# Mutating a nanobody against thioredoxin

The target was thioredoxin from Coriobacteriales.

Target sequence: MHLRELAPGEQLEDIIASSPLALLQFGTQSCAPCGALHQKIDSWLDEREKTPGHLPLAAVYISLDEHPALAAQADVLSAPTLRFYAEGQLWAEAKGYFSLEAFLGRAERAEQILQEGTASQTR

Starting nanobody (VHH), numbered sequentially along the chain: QVQLVESGGGSVQAGGSLRLSCAASGSISNIISMGWYRQAPGKQRELVAAIYRGGVTIYADFVKGRFTISRDNAKNTVYLQMNSLKPEDTAVYYCKARTFPPGRRFRTVAYWGQGTQVTVSS

Here is the predicted structure of the unmutated complex.
Amino acid sequence: MHLRELAPGEQLEDIIASSPLALLQFGTQSCAPCGALHQKIDSWLDEREKTPGHLPLAAVYISLDEHPALAAQADVLSAPTLRFYAEGQLWAEAKGYFSLEAFLGRAERAEQILQEGTASQTR
Amino acid sequence: QVQLVESGGGSVQAGGSLRLSCAASGSISNIISMGWYRQAPGKQRELVAAIYRGGVTIYADFVKGRFTISRDNAKNTVYLQMNSLKPEDTAVYYCKARTFPPGRRFRTVAYWGQGTQVTVSS
């Protein structure tokens, strides 16, 4: 499994709503660390896919060069930016200088909470 | 505003089947998922099944292929087909819808039905 590229005309809301989980990476061609980050995320996705028991996850790369209006619409000010959504809610965001391990840990915790079924009791 | 009305609950003997329905009305265009939860006396409410936009479905482990969630978009209704029912499936079953309000902040709101009793006797 890998980050697929955002298709022309595809809306972020539809991706976020399509699955219990969504992982988005926002990048540009001028973003020096974006390629390495993309590869690390693809490796994490591959490992996750090989491990049984995970919920469905939509994983999408958004080129802000190819989708310039999305920066304003999604309130994304820099690249790279990572976002993780669970049940349509933003659970984690990383931008600027960040630990990928910490971000992915928050994503794994959100999945764990959703699988335990306790989200309905907290809201 | 979304309102949810469950129907189809009742009593059945072990091994039997029931089909639950949940009709959604109101501001339904913003619904991102609908699902079923259940609560037995003295237990926490737990996920049974959910369906997302585009047809992705999830099931709790205890379902083990016995239940199937489906959706009729024309009627804005989700169904839970419950087969091979066991006494431990006895609970109040609640429909839940999660909506995605307009705007750039991705905050969701959950709505619940009143619940429908399912009783499975041995």

All structures and binding outcomes here are computed predictions, with no affinity measurements behind them.

## Trial 1: Y52→S and T108→Y

The predicted effect of Y52→S in CDR2 and T108→Y in CDR3 was strongly negative. In the starting design, Y52 lay against target S19, P20 and E87 and hydrogen-bonded to E87. Binder T108 rested on target G88 and Q89, with a hydrogen bond to Q89. The variant had no reliable binding pose. Serine may have left a gap, or tyrosine may have crowded position 108.

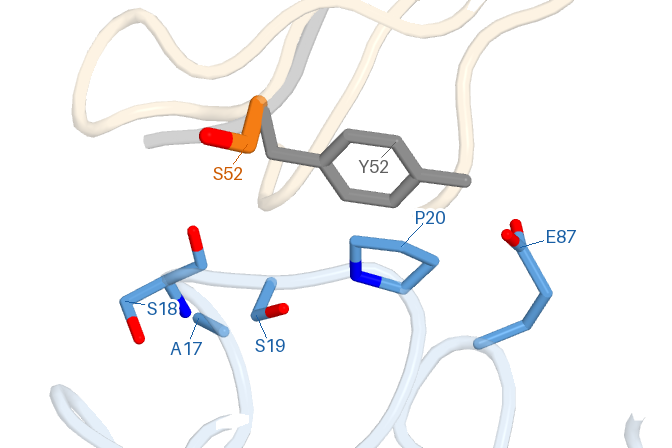
Y52→S overlaid on the earlier pose near target S19, P20 and E87, with the old side chain gray, the new one orange and target residues blue. Here and below, any dashes link polar atoms that lie close in one sampled model; the discussion ignores those that don't recur across predictions.

## Trial 2: S33→G and R53→K

S33→G in CDR1 with R53→K in CDR2 also had a large negative predicted effect. S33 had only grazed target E87, whereas R53 formed a salt bridge with target D14 and met A17 through packing and a backbone hydrogen bond. Lysine kept the charge, yet the complex became uncertain. Arginine's shape may have mattered, or glycine may have loosened CDR1.

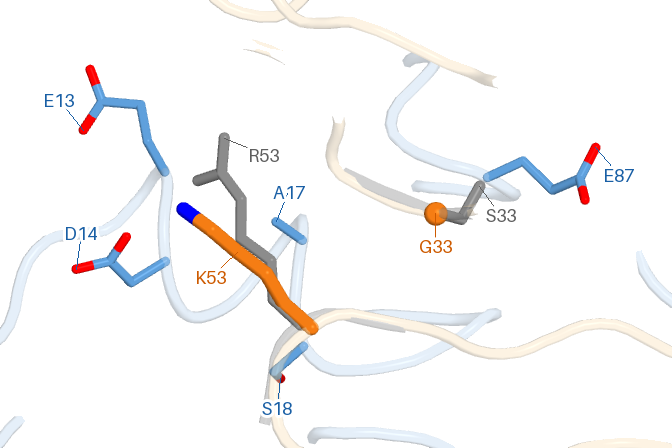
R53→K and S33→G with target E13, D14, A17 and E87.

## Trial 3: K96→S and R104→D

For the CDR3 pair K96→S and R104→D, the predicted effect was negative. Neither position touched the target steadily before or after. Binder R105 gained packing on target E13 and binder T108 a hydrogen bond to the E87 backbone, but binder R53 lost its backbone bond to A17. Removing positive charge may have been unhelpful near this acidic surface.

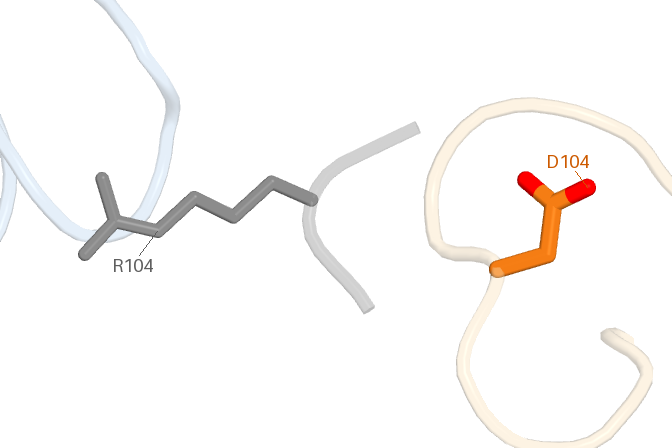
R104→D, with the old binder overlaid on the new pose and no target residue close enough to draw.

## Trial 4: R53→V and F106→M

Combining R53→V with F106→M in CDR3 gave a strongly negative predicted effect, and no dependable pose remained. Valine could not reproduce the salt bridge to target D14. Flexible methionine replaced a flat ring that had covered target I16 and Y85. Either loss could have been responsible.

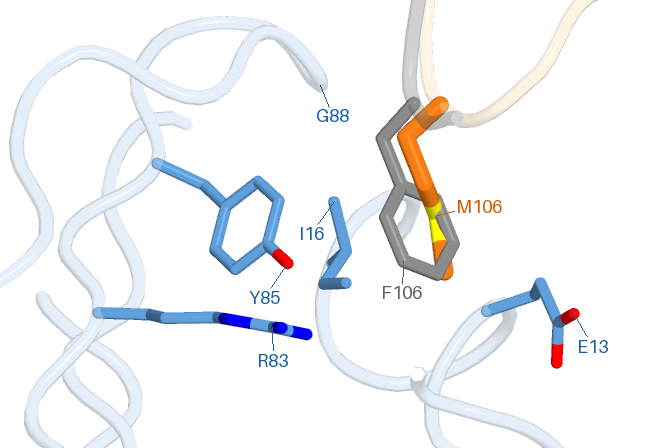
F106→M with target E13, I16 and Y85.

## Trial 5: Y52→Q and R104→F

Y52→Q with R104→F was predicted to have a large negative effect. The variant could not be placed with confidence. Glutamine could in principle hydrogen-bond to target E87, but lacked a ring to lay against S19 and P20. Because binder R104 had made no lasting contact, position 52 was the likelier cause.

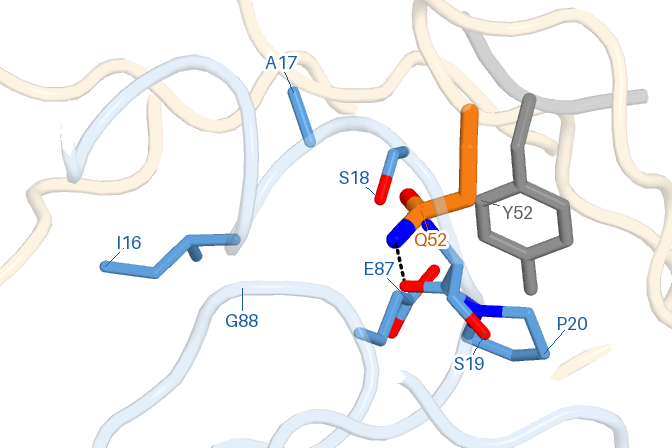
Y52→Q with target S19, P20 and E87.

## Trial 6: V56→Y and F100→Y

With V56→Y in CDR2 and F100→Y in CDR3, the predicted effect was sharply negative. V56 had touched target P56, and F100 had packed against E13 and I16 in a target helix. The new binding pose was unresolved. Extra bulk at 56 or a poorly accommodated hydroxyl at 100 could explain this.

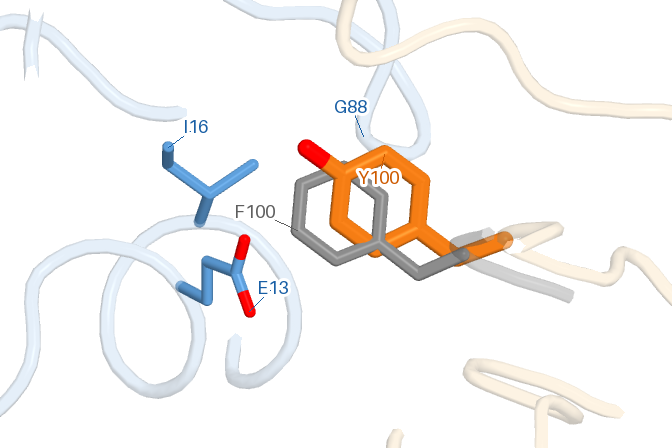
F100→Y with target E13, I16 and G88.

## Trial 7: K96→I and T108→Y

K96→I and T108→Y together had a strongly negative predicted effect. Binder K96 had no persistent contact to lose, while T108 sat close against target G88 and Q89. As in trial 1, tyrosine at 108 came with an unreliable pose, suggesting too little room for a ring.

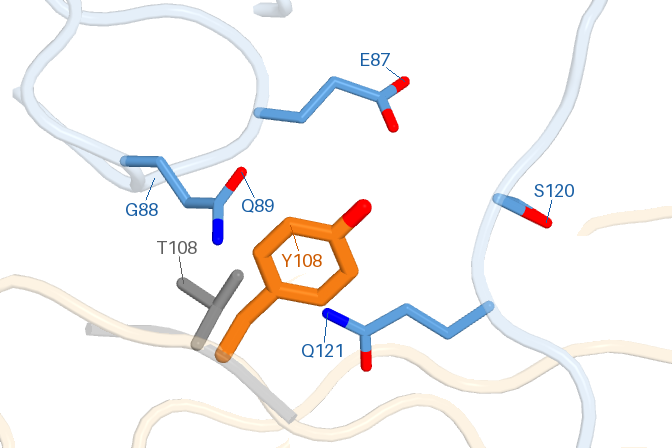
T108→Y with target E87, G88 and Q89.

## Trial 8: R104→K and T108→R

The prediction for R104→K with T108→R was again strongly negative, with no convincing complex. The first mutation conserved charge at a position without steady contacts. The second put a long side chain where threonine had met target G88 and Q89, making crowding the more plausible explanation.

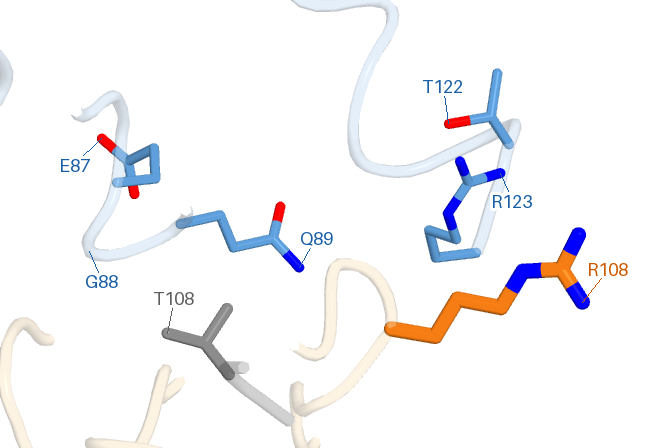
T108→R overlaid on the earlier pose near target E87, G88 and Q89.

## Trial 9: R53→S and V56→I

R53→S with V56→I had a negative predicted effect. S53 hydrogen-bonded to the target A17 backbone, but the packing on A17 and the salt bridge to D14 were gone. Binder I56 kept target P56 and also reached S19. Elsewhere, binder K96 formed a salt bridge with target E87, and binder Y37 and F106 met target G117 and E13, respectively. These gains apparently did not make up for the arginine.

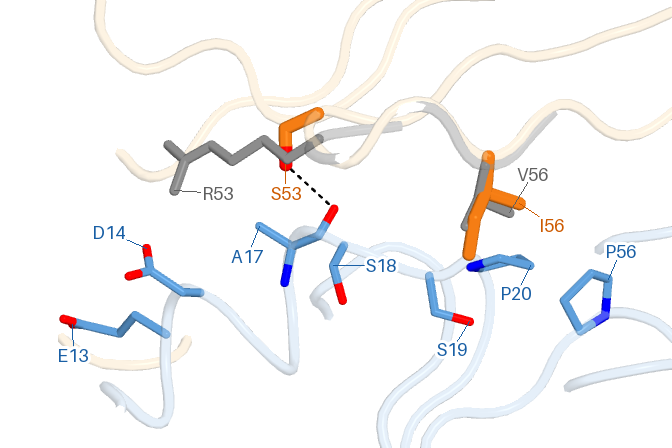
V56→I and R53→S with target D14, A17, S19 and P56.

## Trial 10: I32→Q and S33→G

In CDR1, I32→Q and S33→G produced a large negative predicted effect and left the pose uncertain. I32 had supplied a nonpolar contact to target A17, which polar glutamine would suit less well. Glycine at 33, shared with trial 2, was also a suspect despite serine's marginal contact with target E87.

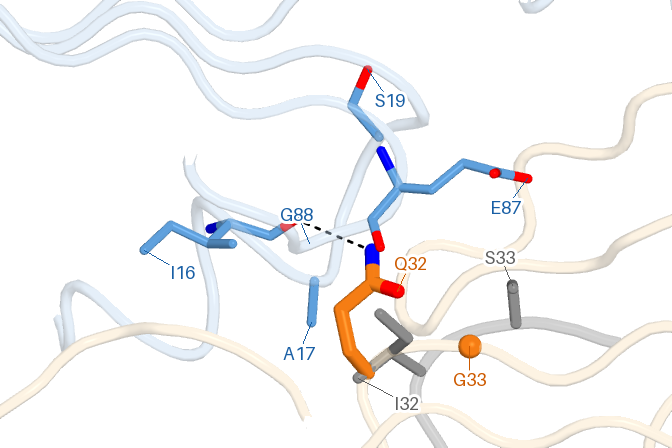
I32→Q and S33→G with target I16, A17 and E87.

## Trial 11: P101→I and R107→K

The predicted effect of P101→I and R107→K in CDR3 was strongly positive, and this variant replaced the starting design as the current lead. Neither original residue had a steady target contact. I101 still had none, and K107 only brushed target Q89. Binder F100 gained packing on target A17, while binder R98 lost its salt bridge to target E87. These contacts did not explain so large a gain. Replacing a rigid proline may have let the loop settle differently, but neither mutation was tested alone.

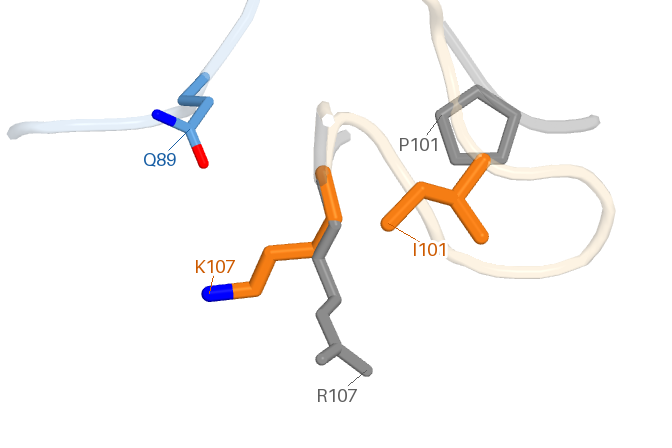
R107→K and P101→I with target Q89.

## Trial 12: I28→V and T108→A

Against the new lead, I28→V in CDR1 with T108→A had an essentially neutral predicted effect, and neither was kept. Position 28 made no steady contact in either form. A108 still packed on target Q89 but no longer on G88. Binder R98 regained its salt bridge to target E87 and added hydrogen bonds to the E87 backbone and Q89. Position 108 thus seemed to tolerate a smaller residue.

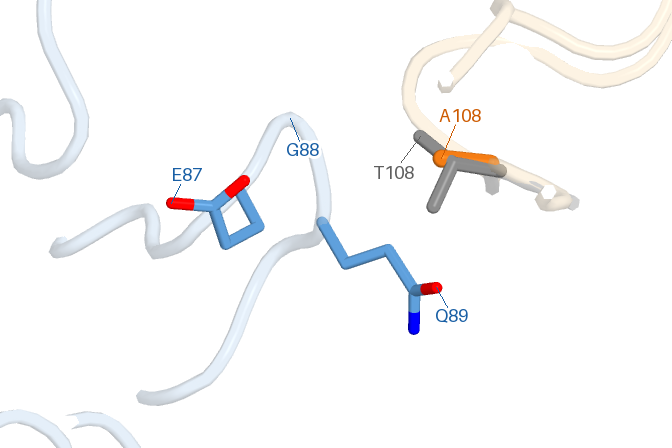
T108→A with target E87, G88 and Q89.

## Trial 13: T108→A and A110→D

Pairing T108→A with A110→D in CDR3 gave a positive predicted effect, and both joined the current lead. A108 gave up threonine's contact with target G88, but packed on Q89 and hydrogen-bonded to it through the backbone. Binder R98 gained a hydrogen bond to the target E87 backbone. A110 had barely reached target R123, and D110 made no stable contact. Comparison with trial 12 hinted that aspartate helped indirectly, although that trial also carried I28→V.

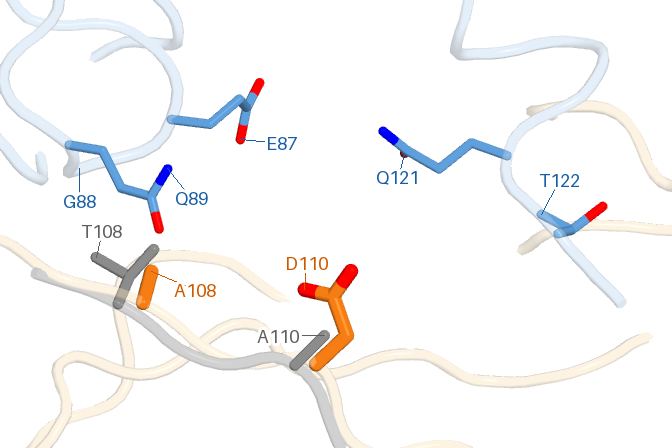
T108→A and A110→D with target E87, G88, Q89 and Q121.

## Trial 14: I32→L and F100→W

I32→L and F100→W were neutral in predicted effect, so the current lead stood. L32 retained target A17 and added G88. W100 kept phenylalanine's packing on target E13, I16, A17 and G88 and added a hydrogen bond to the G88 backbone. Meanwhile, binder R53 lost a salt bridge that it made to target E13 in the lead, perhaps offsetting those gains.

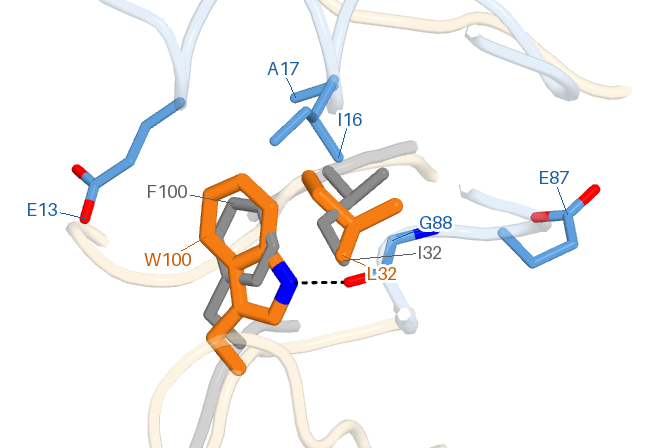
F100→W and I32→L with target E13, I16, A17 and G88.

## Trial 15: Y52→L and I58→A

A strongly negative predicted effect followed Y52→L and I58→A in CDR2, and the pose was no longer well defined. In the lead, Y52 covered target S18, S19, P20 and E87. Leucine offered neither its flat ring nor its hydrogen bond to E87. Alanine was probably too short to preserve binder I58's contact with target P56.

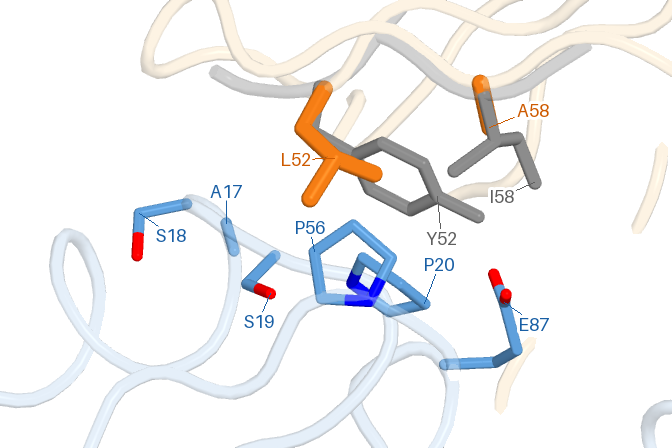
Y52→L and I58→A overlaid on the earlier pose near target S19, P20, P56 and E87.

## Trial 16: Y52→N and K96→Q

For Y52→N with K96→Q, the predicted effect was heavily negative, again without a trustworthy pose. Binder K96 had no steady contact, while asparagine was probably too small to span target S18, P20 and E87 as tyrosine had. Neither mutation was kept.

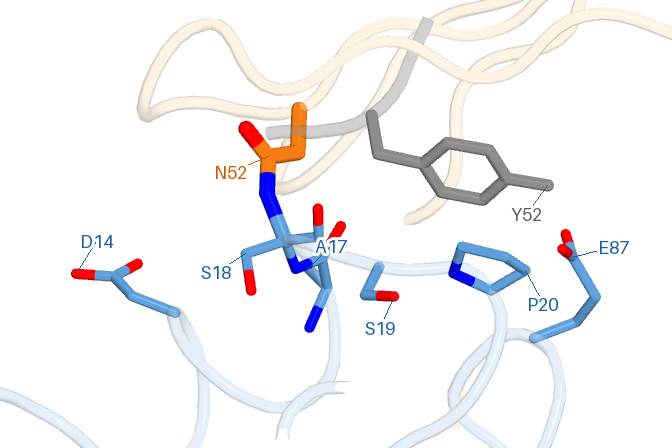
Y52→N with target S18, S19, P20 and E87.

## The final design

The best design came from trial 13 and carried P101→I, R107→K, T108→A and A110→D. It was predicted to bind far better than the start, with a confidently modelled interface.

Final sequence: QVQLVESGGGSVQAGGSLRLSCAASGSISNIISMGWYRQAPGKQRELVAAIYRGGVTIYADFVKGRFTISRDNAKNTVYLQMNSLKPEDTAVYYCKARTFIPGRRFKAVDYWGQGTQVTVSS

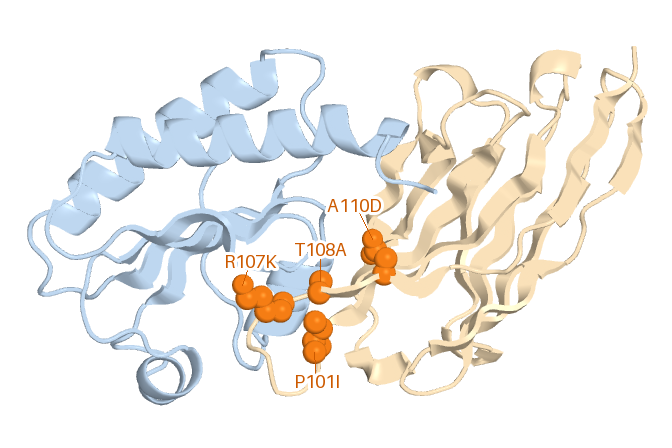
The final complex, with the target pale blue, the binder pale orange and side chains that differ from the start as orange spheres.

## What this target wants from a binder

The predictions favored a binder that covered the target helix from E13 to S18 and the nearby turn around E87 and G88. In CDR2, they favored Y52 against target S19, P20 and E87, and R53 against A17 and the acidic E13 and D14. Every variant replacing either fared worse, though each also carried a second mutation.

Nonpolar side chains carried much of the remaining modelled interface: isoleucine or leucine at binder 32 on target A17, phenylalanine or tryptophan at binder 100 on the same helix, binder F106 on target I16 and Y85, and binder V56 and I58 on target P56. Binder R98 engaged target E87, and a small residue at binder 108 fitted against target Q89.

The predictions favored keeping the CDR3 pairs I101 with K107 and A108 with D110, even though I101 and D110 made no steady contact. With the caveat that mutations came in pairs, they argued against losing Y52 or R53, placing tyrosine or arginine at 108, or putting glycine at 33.